Reading a nanobody's interface with a RelE/ParE family toxin

The target is a RelE/ParE family toxin from a type II toxin-antitoxin system of Limosilactobacillus fermentum. The site spans helices, strands and loops, mixing hydrophobic side chains with exposed backbone and several basic residues.

Target sequence: MEIILEKTTKPFFKKHAGSQALAKERIGAILEREQATGLTKVKLALRQPVAGRPCFELRCNLAKLGSVRVAFILDGQVARIWFISTSLQKATFTSEVSRVLREVSK

Starting binder, a nanobody of 125 residues: QLQLQESGPGLVKPSETLSLTCTVSGGSVSDVDYAWGWIRQPPGKGLEWIGHIYSSGYTIYNPSLENRVTISVDTSKNQFSLKLSSVTAADTAVYYCARRDLGSDRPVTLADLYRGQGTLVTVSS

Predicted starting complex, target first:
């Protein structure tokens, strides 16, 4: 599974320097397992599609950062990561993802 | 009350295309809260995920099958379908159409998906 960190993730990785390689590795491992087993443990980040695709969310442990929420879309064997946050609440995360995606579509 | 009913030929020759249809009643294939898909169980083996189609029309397939599988939807008939090309004896299985609730974040297995009664498809010359 190839992981592409979209430019919308740059603020997160600027704040948490040096975590990109770990994020790609761990997100990739989770998604490889999930795609082989039916994606049954990921859920929608948004009810509405993003560019005609479901926008999913998963939780990922990034060691010292603890658990993060990740918003992504799938494009074949490529996952495009649109947003990463340490937000604990689903509603907060959904609001952050929606805001980021509205700003990109301007 | 939601019902899923598989239909299609029970016998398919090797190298041909397996084609199944799932008819949905008591629900809508266009409902954004659900994905619709196919799983199968070869004789004496566990359940294997084939793929799902989402309300957007986007499909996601098991990587082991993705070069041979097509899932599509016909909203006017409230149906979705499976085509699996170039079949071999290894594709003999009970095939189930299934619904996945996209709002749940509890860990689930393929056995927990809401599904039809299943239909046996035998690949034999």

All structures and changes in binding are computed predictions, with no measurement to confirm them. Numbering is sequential along each chain, with no antibody scheme. Each round makes replacements in the best binder so far, called the parent sequence, and only an improvement is carried forward.

The binder's R106, in the CDR3 loop, has no lasting contact with the target. How would R106V change engagement? It is predicted to leave engagement about the same. Valine finds no partner either, which probably explains why the charge is dispensable.

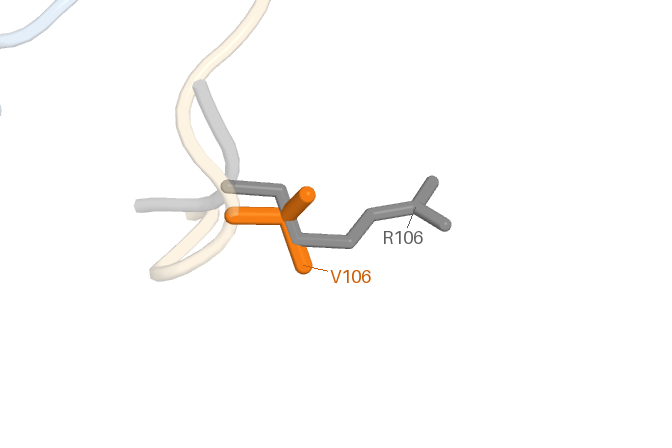
R106V, with the old side chain gray and the new one orange; target residues, blue in other close-ups, are too distant to draw. Each close-up shows one of several predicted models, with close polar atoms joined by dashes; the text follows the consensus of the predictions, so the two can differ.

In CDR2, Y61 only grazes the target's Q35. Would Y61Q make the binder better? Probably not; predicted binding looks unchanged. Glutamine makes no steady contact, so the ring's light touch seems to count for little.

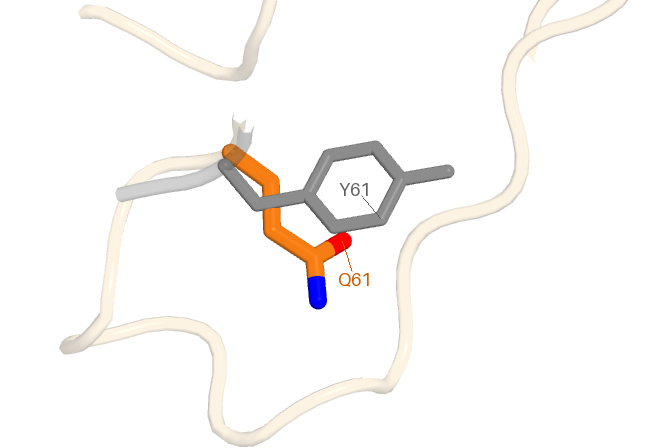
Y61Q, with no target residue near enough to draw.

Also in CDR2, Y54 rests against the target's P54 and F56. Is Y54R predicted to improve on the parent sequence? No, it is a large step backward. The binder can no longer be placed reliably, plausibly because a charged group is costly to bury against a hydrophobic patch.

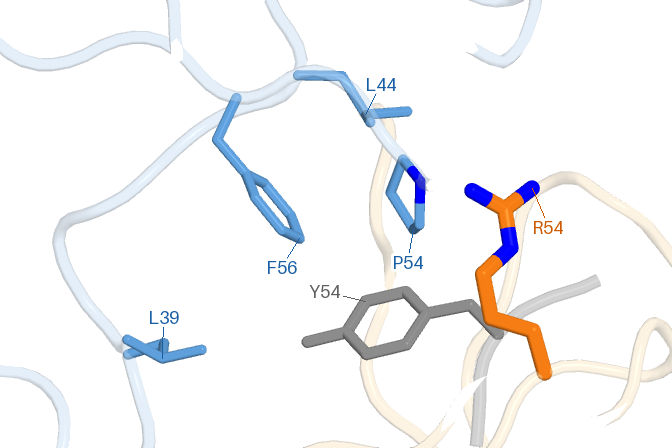
Y54R beside target residues L39, L44, P54 and F56.

Return to Y61 and its brush with the target's Q35. Would ordering Y61N give you a better binder? No, the prediction is an equivalent one. Asparagine holds no contact, and the binder's W49 leaves the target's T37 at no evident cost.

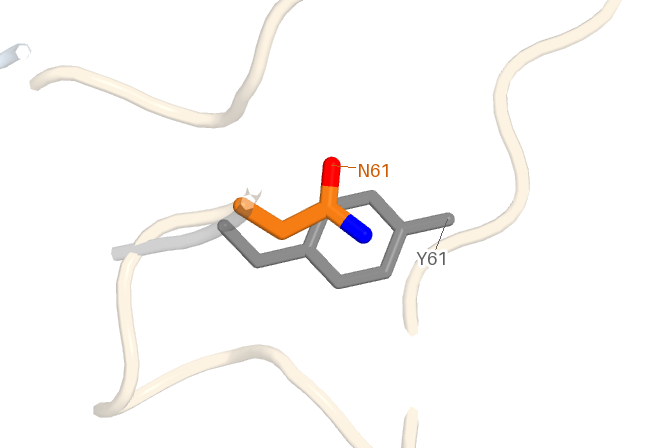
Y61N, with no target residue close enough to show.

I60, in CDR2, nestles against the target's L39, F56 and L74. What does I60V do to the strength of the complex? Nothing notable is predicted. The shorter valine loses F56 but still reaches L39 and L74, while hydrogen bonds shift elsewhere, including a new one from binder E66 to target Q77. A slightly smaller hydrophobic residue seems sufficient.

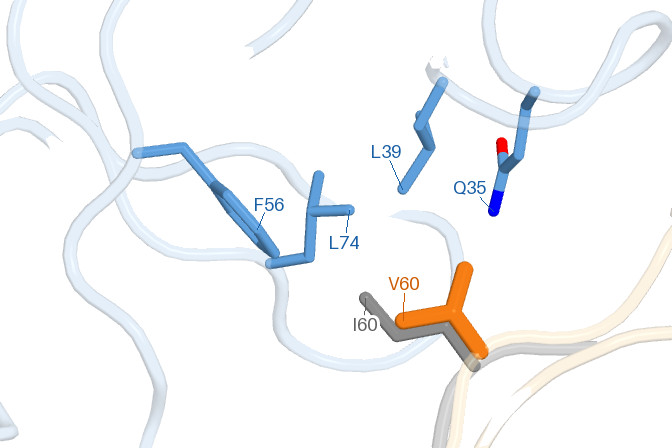
I60V among target residues Q35, L39, F56 and L74.

Near the binder's Y54, S56 hydrogen-bonds to the backbone of target G52. The binder's Y58 does likewise with target L74 while leaning on R53 and P54. What is the verdict on Y54R, S56I and Y58R together? Unfavorable: far weaker predicted binding. No trustworthy arrangement of the complex emerges. Y54R did that alone, so the other replacements cannot be judged.

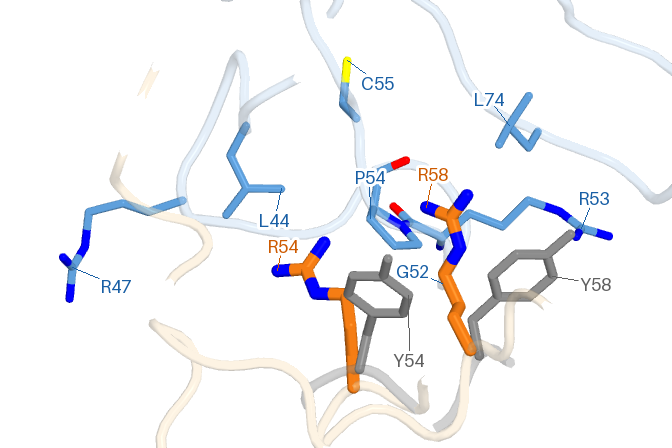
Y58R and Y54R, laid onto the parent's pose, near target residues including R53, P54 and L74.

Y58F removes only the hydroxyl from the tyrosine that bonds to the target's L74 backbone. How would it change engagement? Modelled engagement stays about level. The hydrogen bond disappears, but the ring still lies against the target's R53 and P54, suggesting that the hydroxyl adds little.

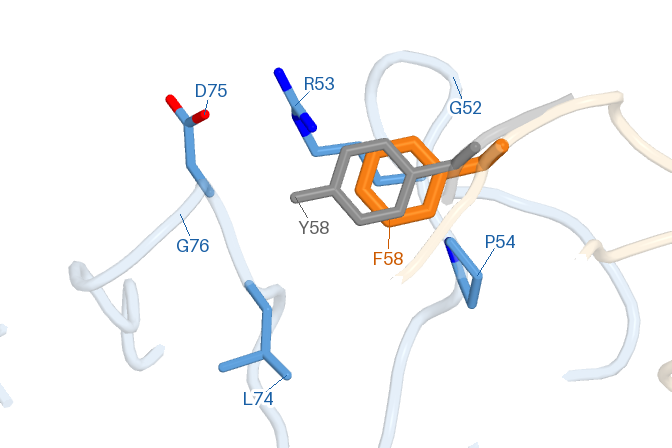
Y58F with nearby target residues including R53, P54 and L74.

G103, in CDR3, has no side chain and no steady partner. Would G103I make the binder better? Probably, yes: predicted binding improves, and this variant becomes the parent sequence. Isoleucine meets the target's L44, and the backbone of binder S104 bonds to target K43, which loses its salt bridge with binder D105. Covering the leucine likely helps, and replacing a flexible glycine may also steady the loop.

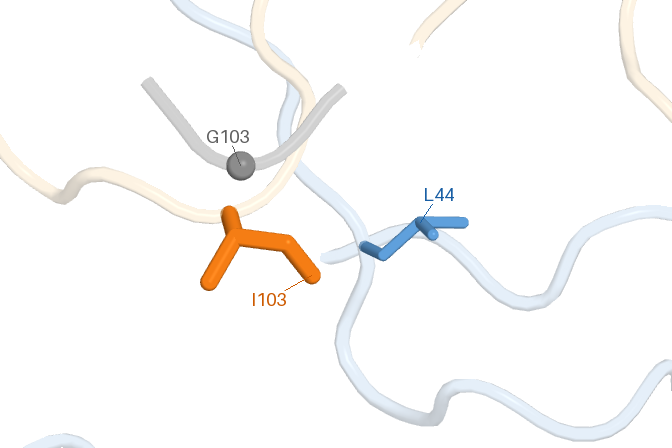
G103I next to the target's L44.

The binder's L102 touches the target's L44 and pairs with its backbone, while Y54 still covers the target's P54 and F56. Are Y54E and L102F together predicted to be an improvement? No, they are a major setback. The binder's placement becomes uncertain, leaving no contacts to interpret. Charge at position 54 is again a suspect, though the larger phenylalanine may contribute.

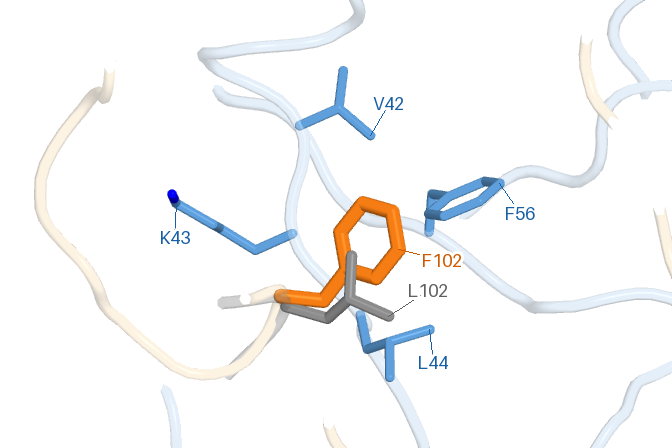
L102F with target residues V42, K43, L44 and F56.

This round alters Y54 on that same patch, the contact-free G57, and I103 beside the target's L44. Would ordering Y54F, G57E and I103S give you a better binder? No, a worse one is expected. Phenylalanine keeps the tyrosine's partners and glutamate finds none, but serine lets go of L44, and binder S104 loses its bond to target K43. Position 103 is the likeliest cause, although it is not isolated here.

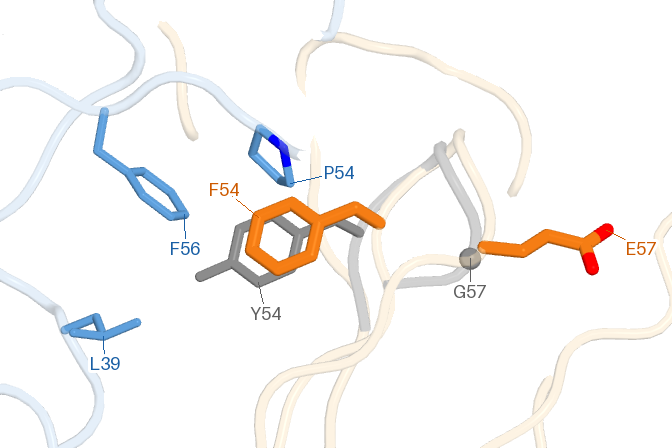
Y54F and G57E with target residues L39, P54 and F56.

The binder's Y54 and Y58 share the target's P54, with the first also reaching F56 and the second R53 and L74. What do Y54W and Y58L do to the complex? They are predicted to weaken it. Tryptophan adds the target's L39, while leucine gains F56 but gives up R53 and the L74 bond. Both remain on the patch, so the contacts do not clearly explain the decline.

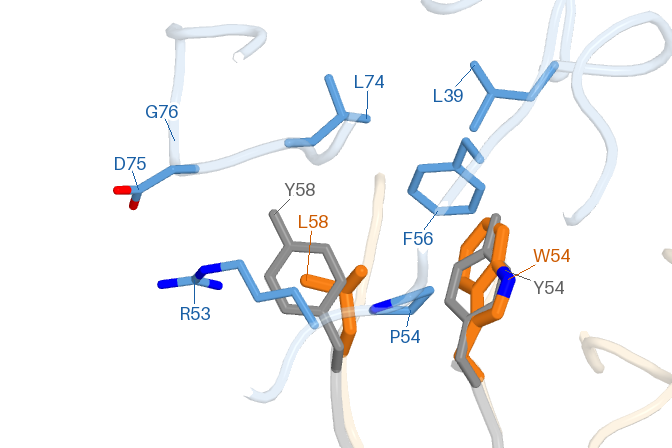
Y58L and Y54W near target residues including L39, R53, P54, F56 and L74.

In CDR1, D33 forms a salt bridge with the target's R47. The binder's S56 now only skims the target's G52 and P54, and Y54 sits on its usual patch. What is the verdict on D33E, Y54L and S56G? Favorable: stronger predicted binding, and all three enter the parent sequence. Glutamate keeps the bridge, leucine keeps P54 and F56, and glycine makes no lasting contact. Elsewhere, binder Y58 trades target R53 for F56, binder I103 gains a backbone bond to target K90, and binder D105 pairs with target R59. The binder may be seating itself better, but no single replacement can take the credit.

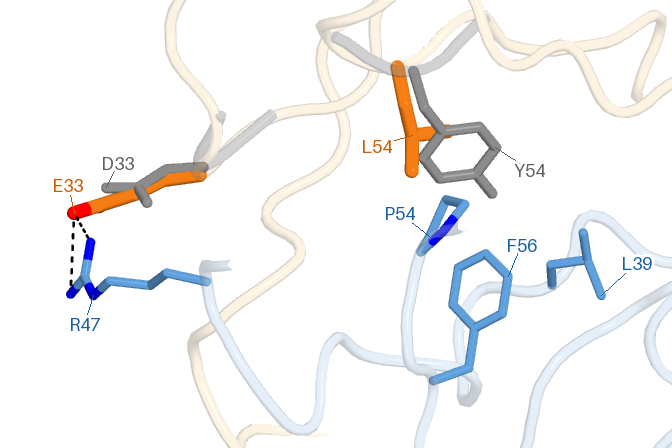
Y54L and D33E with target residues L39, R47, P54 and F56.

Binder E33 now pairs with target R47, and the backbone of binder S104 bonds to target K43. The binder's D105 bridges to the target's R59 and R69, though it lies near the like-charged E57. How would E33H, S104N and D105Y change engagement? They are predicted to weaken it sharply. Histidine and asparagine hold no steady contacts, and tyrosine simply rests on K43. Losing the salt bridges to this basic surface is a likely reason.

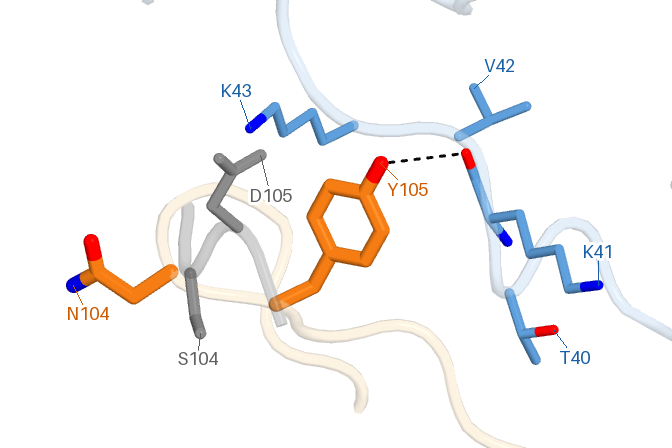
D105Y and S104N, with the old binder laid onto the new pose, near target residues T40, K41, V42 and K43.

In CDR3, R100 bonds to the backbone of the target's L39 and V42 and lies along L39 and T40. Binder E33 still pairs with target R47. Would E33D and R100Q make the binder better? Probably, yes: computed binding improves, and both are carried forward. Aspartate keeps the salt bridge, and glutamine bonds to the backbone of the target's G38 and L39. A neutral hydrogen-bond donor may suit this basic target better than arginine, but neither replacement is tried alone.

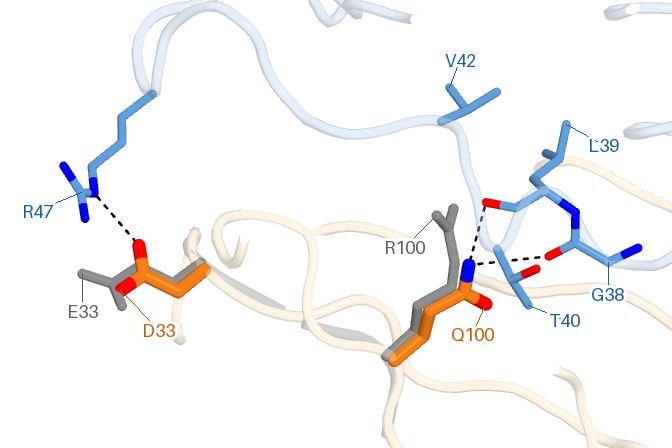
R100Q and E33D with target residues G38, L39, T40, V42 and R47.

Binder Y58 now covers the target's P54 and F56, and binder L102 still holds the target's L44. Are Y58I and L102Y predicted to improve on the parent sequence? No, they fall far behind. Isoleucine keeps only P54. Tyrosine retains L44 and adds the target's V42, K43 and F56, yet the binder's V32 and I103 lose touch with target R47. The bulky ring may displace its neighbors, though the loss at position 58 could also matter.

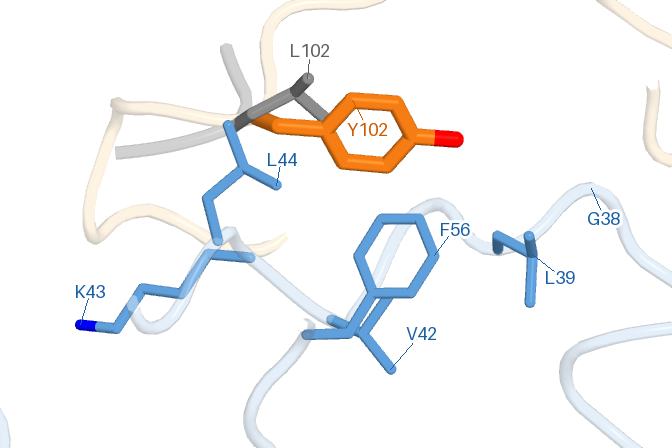
L102Y among target residues G38, L39, V42, K43, L44 and F56.

Farther along CDR3, P107 now has no steady partner, and V108 touches the target's T40 and makes a backbone bond to it. Would ordering P107L and V108L, with L102Y beside the target's L44, give you a better binder? No, a much worse one is predicted. Tyrosine spreads as before, L107 finds no partner, and L108 makes backbone bonds to target T40 and K41 but no longer rests against T40. Binder D105 also loses its bridge to target R59. Every variant with a ring at position 102 fares badly, which suggests crowding, although each carries other replacements.

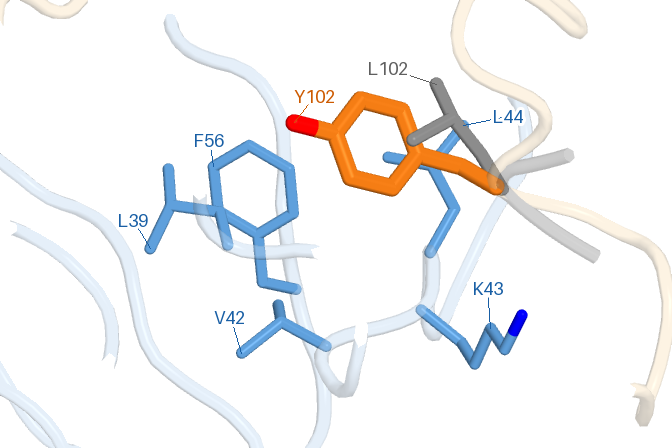
L102Y beside target residues L39, V42, K43, L44 and F56.

The best design overall carries Y54L, S56G, R100Q and G103I, with position 33 back at aspartate. It is predicted to bind far better than the start, through a confidently modelled interface.

Its sequence: QLQLQESGPGLVKPSETLSLTCTVSGGSVSDVDYAWGWIRQPPGKGLEWIGHILSGGYTIYNPSLENRVTISVDTSKNQFSLKLSSVTAADTAVYYCARQDLISDRPVTLADLYRGQGTLVTVSS

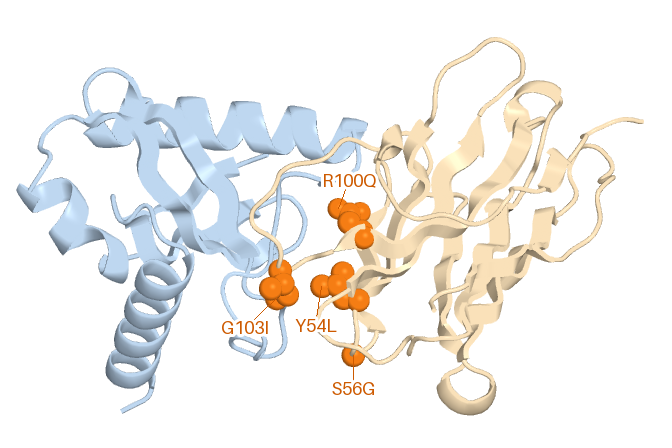
The whole final complex, with the target pale blue, the binder pale orange and side chains that differ from the start as orange spheres.

The predictions favor uncharged, hydrophobic side chains over the target's L39, P54 and F56: leucine at binder position 54, tyrosine or phenylalanine at 58, and isoleucine or valine at 60. Against the target's L44 they favor the binder's L102 and I103, the latter being the only gain traced to a single replacement.

Around that core, the favored binder keeps an acid at 33 for the target's R47 and another at 105 for its R59 and R69. Glutamine at 100 and the CDR3 backbone supply hydrogen bonds to the target loop from G38 to L44. Binder positions 61 and 106 tolerate the replacements tried. The predictions argue against charge at 54 and, less certainly because the replacements come in groups, against aromatic rings at 102 or removing the acids at 33 and 105.